The target is an antibiotic biosynthesis monooxygenase from Microbacteriaceae.

Target sequence: MIVEHALIPVGPGEEADFERAFAAARKLIESSPGFLGLTLSRGVEAPTTHLLIVQWENSRMVGAGFTISPAFRQWSTLLHDSYQQFPVVEHFSFIA

Starting nanobody, numbered sequentially: EVQLVESGGGLVQAGGSLRLSCVASGIDFSRSALAWYRQPPGNERDWVATIGRKRSDYADSVKGRFTVSRDNAKNTLYLQMNSLEPEDTATYYCWDVFEDIWGQGTLVTVSS

Computed backbone of the complex, before any changes:
Amino acid sequence: MIVEHALIPVGPGEEADFERAFAAARKLIESSPGFLGLTLSRGVEAPTTHLLIVQWENSRMVGAGFTISPAFRQWSTLLHDSYQQFPVVEHFSFIA
Amino acid sequence: EVQLVESGGGLVQAGGSLRLSCVASGIDFSRSALAWYRQPPGNERDWVATIGRKRSDYADSVKGRFTVSRDNAKNTLYLQMNSLEPEDTATYYCWDVFEDIWGQGTLVTVSS
């Protein structure tokens, strides 16, 4: 199991549009092979920062699967309008 | 009463061009994200292009030949299709991504 982590810097005033766009984009990632779940959280201290956590069966489902897919292209187009900058995307293996 | 109405489909020879239109009503068009999909005969709907407020992107099979655009004053989404191939034959649908509403489609037939 792989955990994908991204802190998303949403533009000030773009939060509602981002969250609406994310609700639509969620359908695209949810149908991807190896997808296990996601959460989107809004920052308490910095409400423009959003935390995206995605769980995948393995790293192939991310690198060789979703990120090269038409679903990812659509997902990016829907969401990147609201970003201040591209987020750093990191991956972790579960330990405990 | 959100409605999307596609038009501009027809019969065209390979190498030709068509421009499809999708007129939207009942939505805040300028803030919407919109997409073109196509359904070849006997197949599933395939993504063609998506346009947000600022950005657009295309399926690899149409990149460089098709251009998606929008005219917010006319509430109209466009798909300019150039260098058409027989493999582009399909019913083309517009989709309002946020409202999850589809048009009824317009048929494009590309003869060899």
């Amino acid at each position: 199991m792989i955990v994908e982590h991204a802190l998303i810097p949403v533009g000030p005033g773009e939060e509602a549009d981002f969250e609406r766009a994310f609700a639509a984009a969620r359908k695209l990632i949810e149908s991807s092979p190896g997808f296990l779940g996601l959460t989107l959280s809004r920052g308490v201290e910095a409400p423009t920062t959003h935390l995206l956590i995605v769980q995948w069966e393995n790293s192939r489902m991310v690198g060789a699967g979703f990120t090269i897919s038409p679903a990812f292209r659509q997902w990016s187009t829907l969401l990147h309008d609201s970003y201040q900058q591209f987020p750093v995307v990191e991956h972790f293996s579960f330990i405990a | 009463e959100v409605q999307l109405v596609e038009s501009g489909g027809g019969l065209v020879q390979a190498g030709g061009s068509l421009r499809l239109s999708c007129v939207a009503s009942g939505i805040d068009f300028s803030r919407s994200a919109l997409a073109w999909y196509r359904q070849p005969p006997g197949n599933e709907r395939d993504w063609v292009a998506t346009i947000g407020r600022k950005r657009s992107d295309y399926a690899d099979s149409v990149k460089g030949r098709f251009t998606v655009s929008r005219d917010n004053a006319k509430n109209t989404l466009y798909l300019q299709m150039n260098s058409l191939e027989p493999e582009d034959t399909a019913t083309y649908y517009c989709w309002d991504v946020f409202e999850d509403i589809w048009g009824q489609g317009t048929l494009v037939t590309v003869s060899s």

All structures and binding effects here were computed, and would need confirming by experiment.

The first mutant carried A33→G in the nanobody's CDR1, where alanine grazed target L78. Computed binding went up, making this the template. Glycine still only brushed L78, but binder T50 gained a hydrogen bond to target Q74 and packing against Q74 and L78. Removing the methyl group may have let the surfaces settle closer.

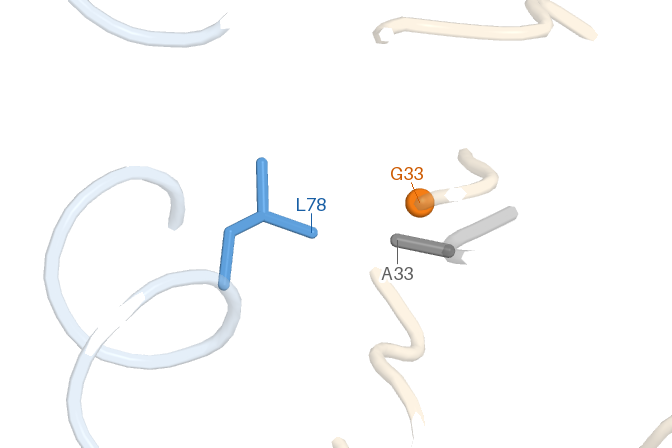
A33→G beside target L78, with the old side chain gray, the new one orange and target residues blue. Dashes in these pictures mark polar contacts in a single prediction; the discussion ignores those that don't recur across predictions.

R53→H and D57→W were combined in CDR2. R53 had formed a salt bridge with target E14 and hydrogen bonds with D81 and S82, while D57 paired with target R73. Computed binding fell sharply, and the mutant could not be docked reliably. Lost charge pairing or added bulk could have been responsible.

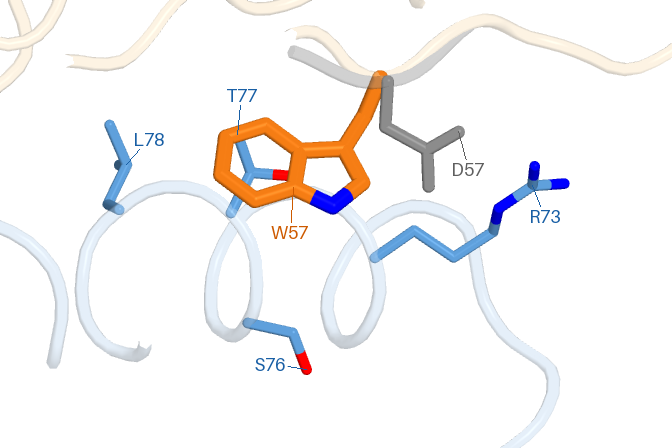
D57→W overlaid on the template's pose, with target R73, S76, T77 and L78.

T50→S altered the CDR2 threonine lying against target Q74, T77 and L78. The result was a large drop in computed binding. Serine retained only the packing on T77, and binder W95 and V97 lost contacts with target K27. Threonine's methyl group probably helped seat the nanobody on this helix.

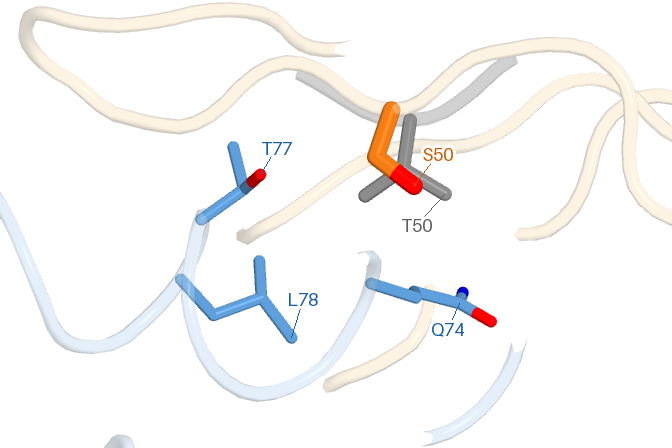
T50→S with target Q74, T77 and L78.

I51→F replaced a CDR2 residue at the fringe of target T77 and L78, while R53→Y removed the arginine reaching target E14, D81 and S82. Computed binding went far down, leaving no trustworthy pose. A ring at 53 may have suited this acidic patch poorly, though the mutations were not separated here.

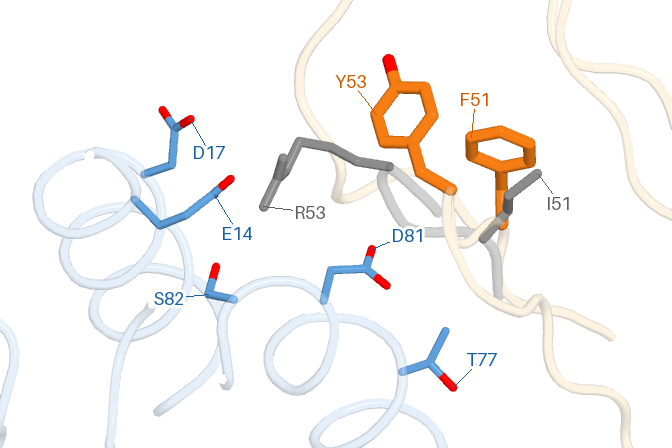
R53→Y and I51→F overlaid on the template's pose, with target E14, D17, T77, D81 and S82.

The next mutant paired R55→N with Y58→E in CDR2. R55 had rested on target H80 and formed a salt bridge with D81, and Y58 bonded to target R73 through its backbone. Computed binding rose, and both mutations entered the template. N55 hydrogen-bonded to D81, and E58 kept the backbone bond. Extra negative charge near R73 may have helped, although no new salt bridge appeared.

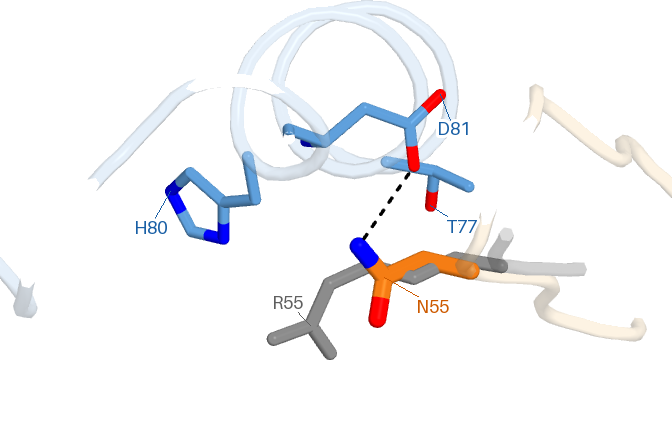
R55→N with target T77, H80 and D81.

F98→Y added a hydroxyl to the CDR3 ring covering target A21 and A24. Computed binding held steady, and phenylalanine was retained. Tyrosine covered the same alanines and also touched R20, suggesting that the shared ring did the useful work.

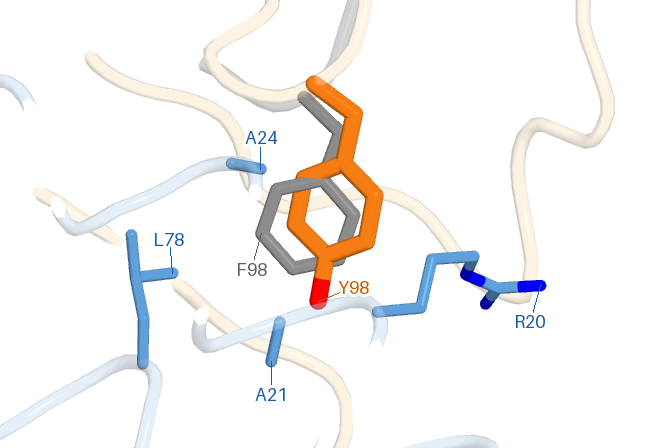
F98→Y with target R20, A21, A24 and L78.

L34→F changed a CDR1 residue that skimmed target L78, and T50→V removed the hydroxyl bonded to target Q74. With computed binding higher, the pair was carried forward. F34 made no lasting target contact, while V50 preserved the packing on Q74, T77 and L78. Branched shape therefore seemed more important at 50 than hydrogen bonding, but neither mutation could be credited alone.

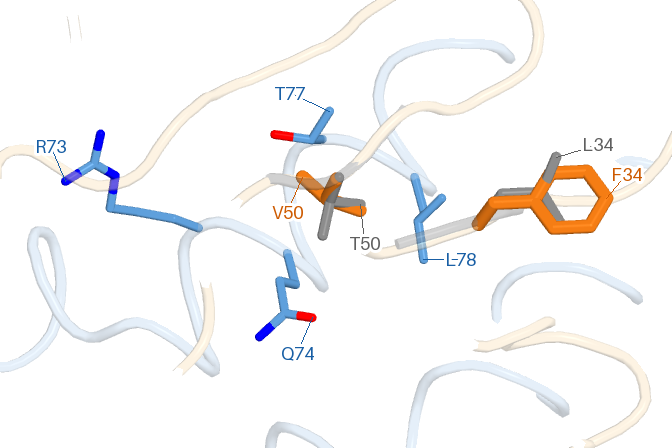
T50→V and L34→F with target R73, Q74, T77 and L78.

R53→N shortened the side chain engaging target E14, D81 and S82, and A59→M lengthened one just within reach of target R73. Neither was adopted, as computed binding stayed level. N53 kept only the backbone bond to D81, M59 remained peripheral, and binder R31 traded its salt bridge with target D17 for packing on R20. Arginine was apparently dispensable at 53, unless methionine compensated.

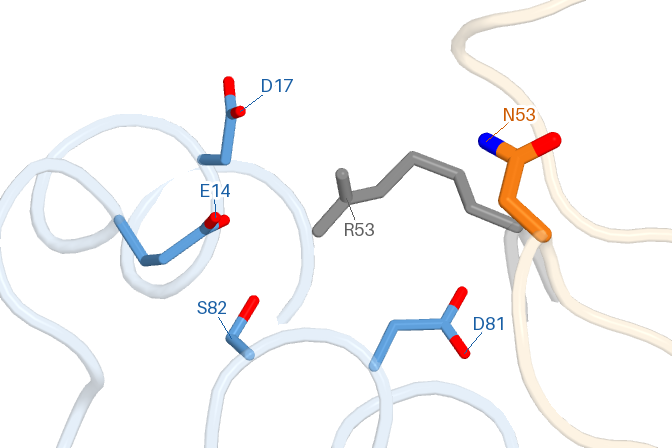
R53→N with target E14, D17, D81 and S82.

V97→I enlarged a CDR3 residue that lay against target L78 and bonded through its backbone to K27. Computed binding increased, and isoleucine joined the template. The contacts were unchanged, though the extra carbon may have filled the hydrophobic space beside L78 more fully.

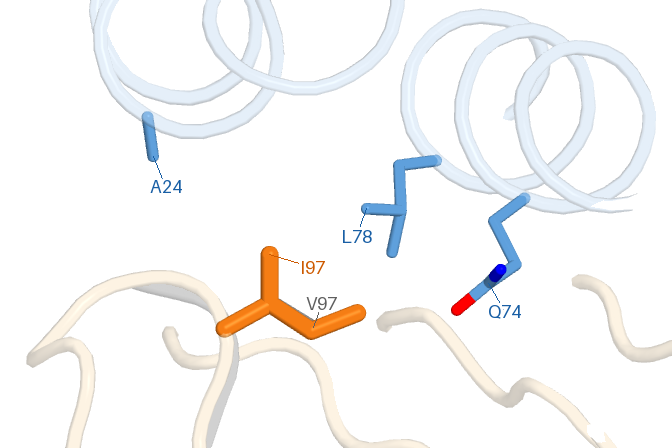
V97→I with target A24, Q74 and L78.

R53→K was tested with S56→N. The arginine now bridged target E14 and D17 and bonded to D81 and S82, whereas S56 scarcely met target T77. Computed binding went down. Lysine kept D17 and D81 but lost E14 and S82, and N56 stayed marginal. Those losses may have contributed, but the earlier tolerance of N53 left S56→N under suspicion too.

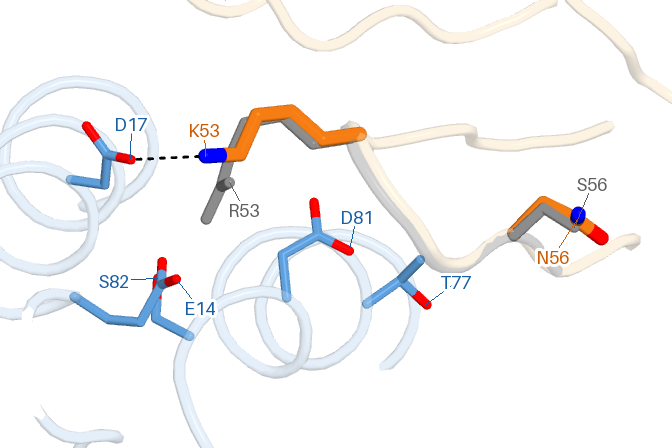
R53→K and S56→N with target E14, D17, T77, D81 and S82.

Another mutant combined V50→S, at the contact with target Q74, T77 and L78, and R53→N, at the acidic patch. A decline in computed binding followed. S50 touched only Q74, and N53 retained just its backbone bond to D81. Since serine had already been costly at 50 and asparagine tolerated at 53, lost packing was the likelier cause.

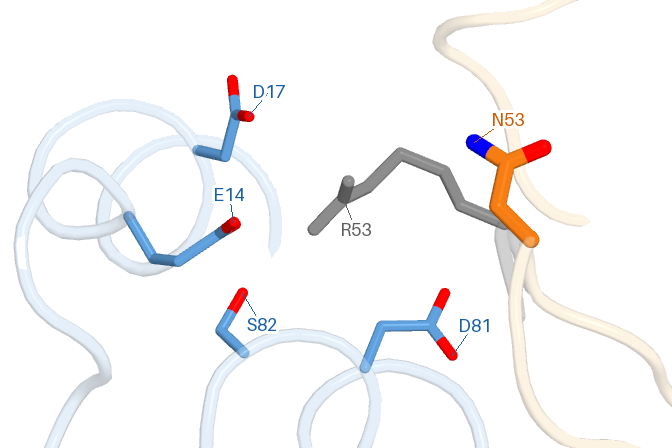
R53→N with target E14, D17, D81 and S82.

N55→R and E58→Y restored the starting residues where the template hydrogen-bonded to target D81 and R73. This lowered computed binding. R55 rested on target H80 and bonded to its backbone, and both positions kept their own backbone bonds. The result agreed with the earlier gain from the opposite pair of mutations.

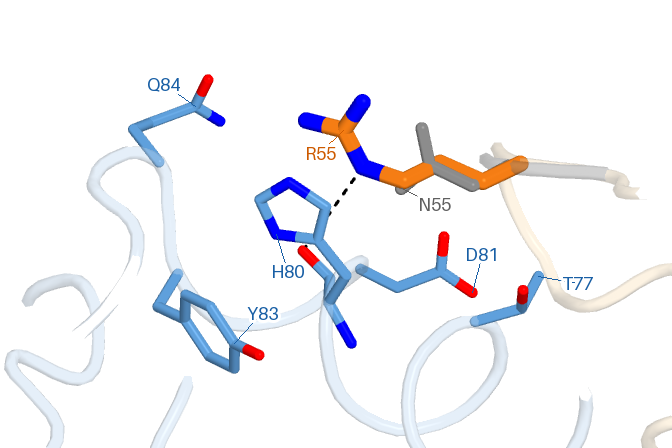
N55→R with target T77, H80, D81, Y83 and Q84.

I51→F was then made alone, at a residue only glancing target L78. Computed binding was essentially unchanged, and the template stood. F51 had no persistent target contact. Its tolerance pointed to R53→Y as the cause of their earlier joint loss, although the template had since changed.

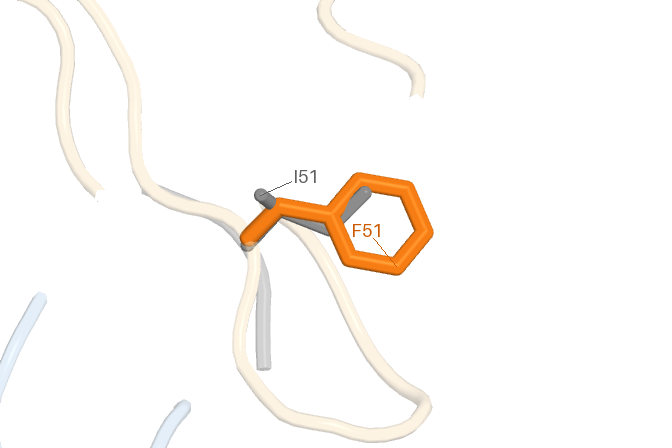
I51→F, with no target residue close enough to be drawn.

N55→R by itself replaced the asparagine bonded to target D81. Computed binding hardly moved, so N55 remained. Arginine exchanged the side-chain bond to D81 for contacts with H80, apparently an even trade. This implicated E58→Y in the double reversion's decline, perhaps through the loss of negative charge near target R73.

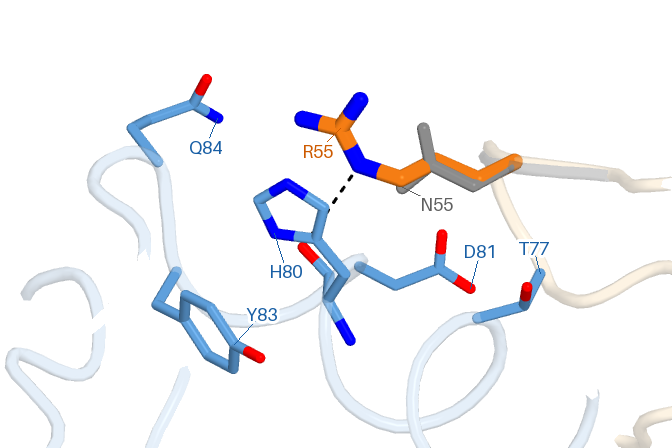
N55→R with target T77, H80, D81, Y83 and Q84.

G52→T added a side chain where CDR2 passed lightly by target L78 and D81. There was no appreciable shift in computed binding, and glycine was kept. Threonine packed against T77 and L78 and hydrogen-bonded to D81, but binder V50 lost L78 and binder D100 lost its salt bridge with target K27. The gains and losses seemed to cancel.

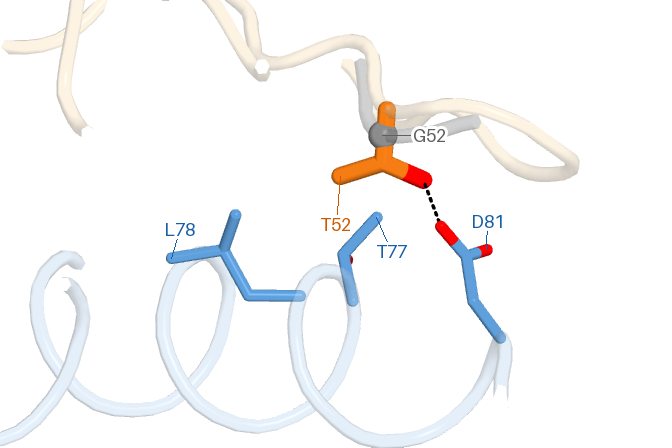
G52→T with target T77, L78 and D81.

G33→L filled the position beside target L78, while W95→Y replaced the CDR3 ring lying on target K27 and L28. Computed binding dropped steeply. L33 pressed against target A21 and L78, Y95 hydrogen-bonded to K27 without tryptophan's packing, and binder Y37 and F98 lost packing on Q74 and A21, respectively. Crowding at 33 would fit the earlier benefit of glycine, but losing tryptophan could also have mattered.

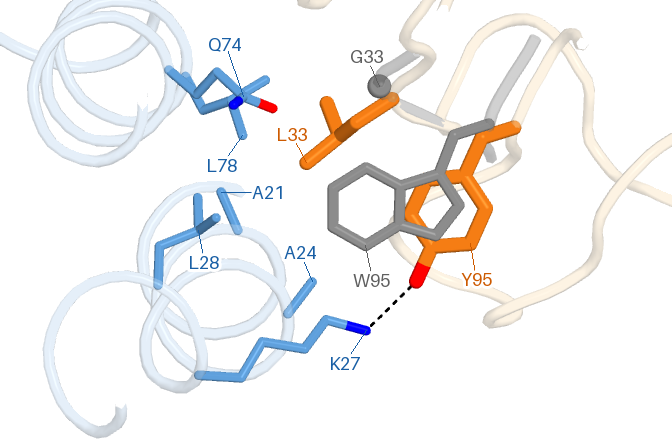
W95→Y and G33→L with target A21, A24, K27, L28, Q74 and L78.

The best design carried A33→G, L34→F, T50→V, R55→N, Y58→E and V97→I. Its computed binding was far above that of the starting nanobody, and its interface was confidently predicted.

Final sequence: EVQLVESGGGLVQAGGSLRLSCVASGIDFSRSGFAWYRQPPGNERDWVAVIGRKNSDEADSVKGRFTVSRDNAKNTLYLQMNSLEPEDTATYYCWDIFEDIWGQGTLVTVSS

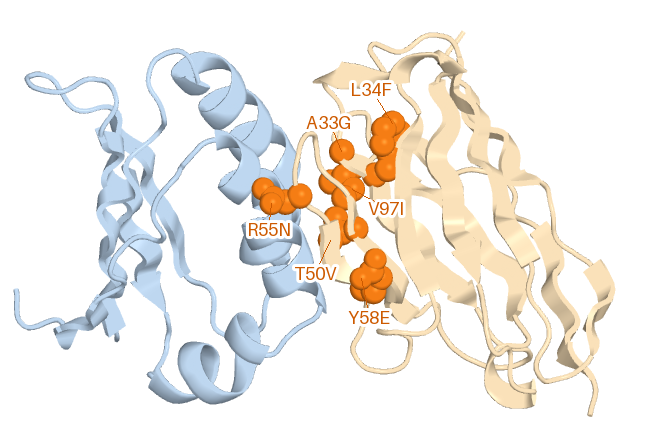
The final complex, with the target pale blue, the binder pale orange and side chains differing from the start shown as orange spheres.

Overall, the predictions favored close nonpolar packing around target L78: a branched residue at binder position 50, isoleucine at 97 and glycine at 33. Binder W95 and F98 extended this surface over target A21, A24, K27 and L28, with tyrosine equally acceptable at 98. Framework Y37 and W47 met target Q74, although neither was varied.

At the edges, the predictions favored complementary charge. Binder D57, D60 and probably E58 suited target R73, and binder D100 paired with K27. Binder R53 and K54 engaged the acidic patch around target E14, D17 and D81, though asparagine could be tolerated at 53, and either asparagine or arginine served at 55. The clearest substitution to avoid was serine at 50. Rings at 53, tryptophan at 57, leucine at 33 and tyrosine at 95 also accompanied large computed losses, but each was tested only alongside another mutation.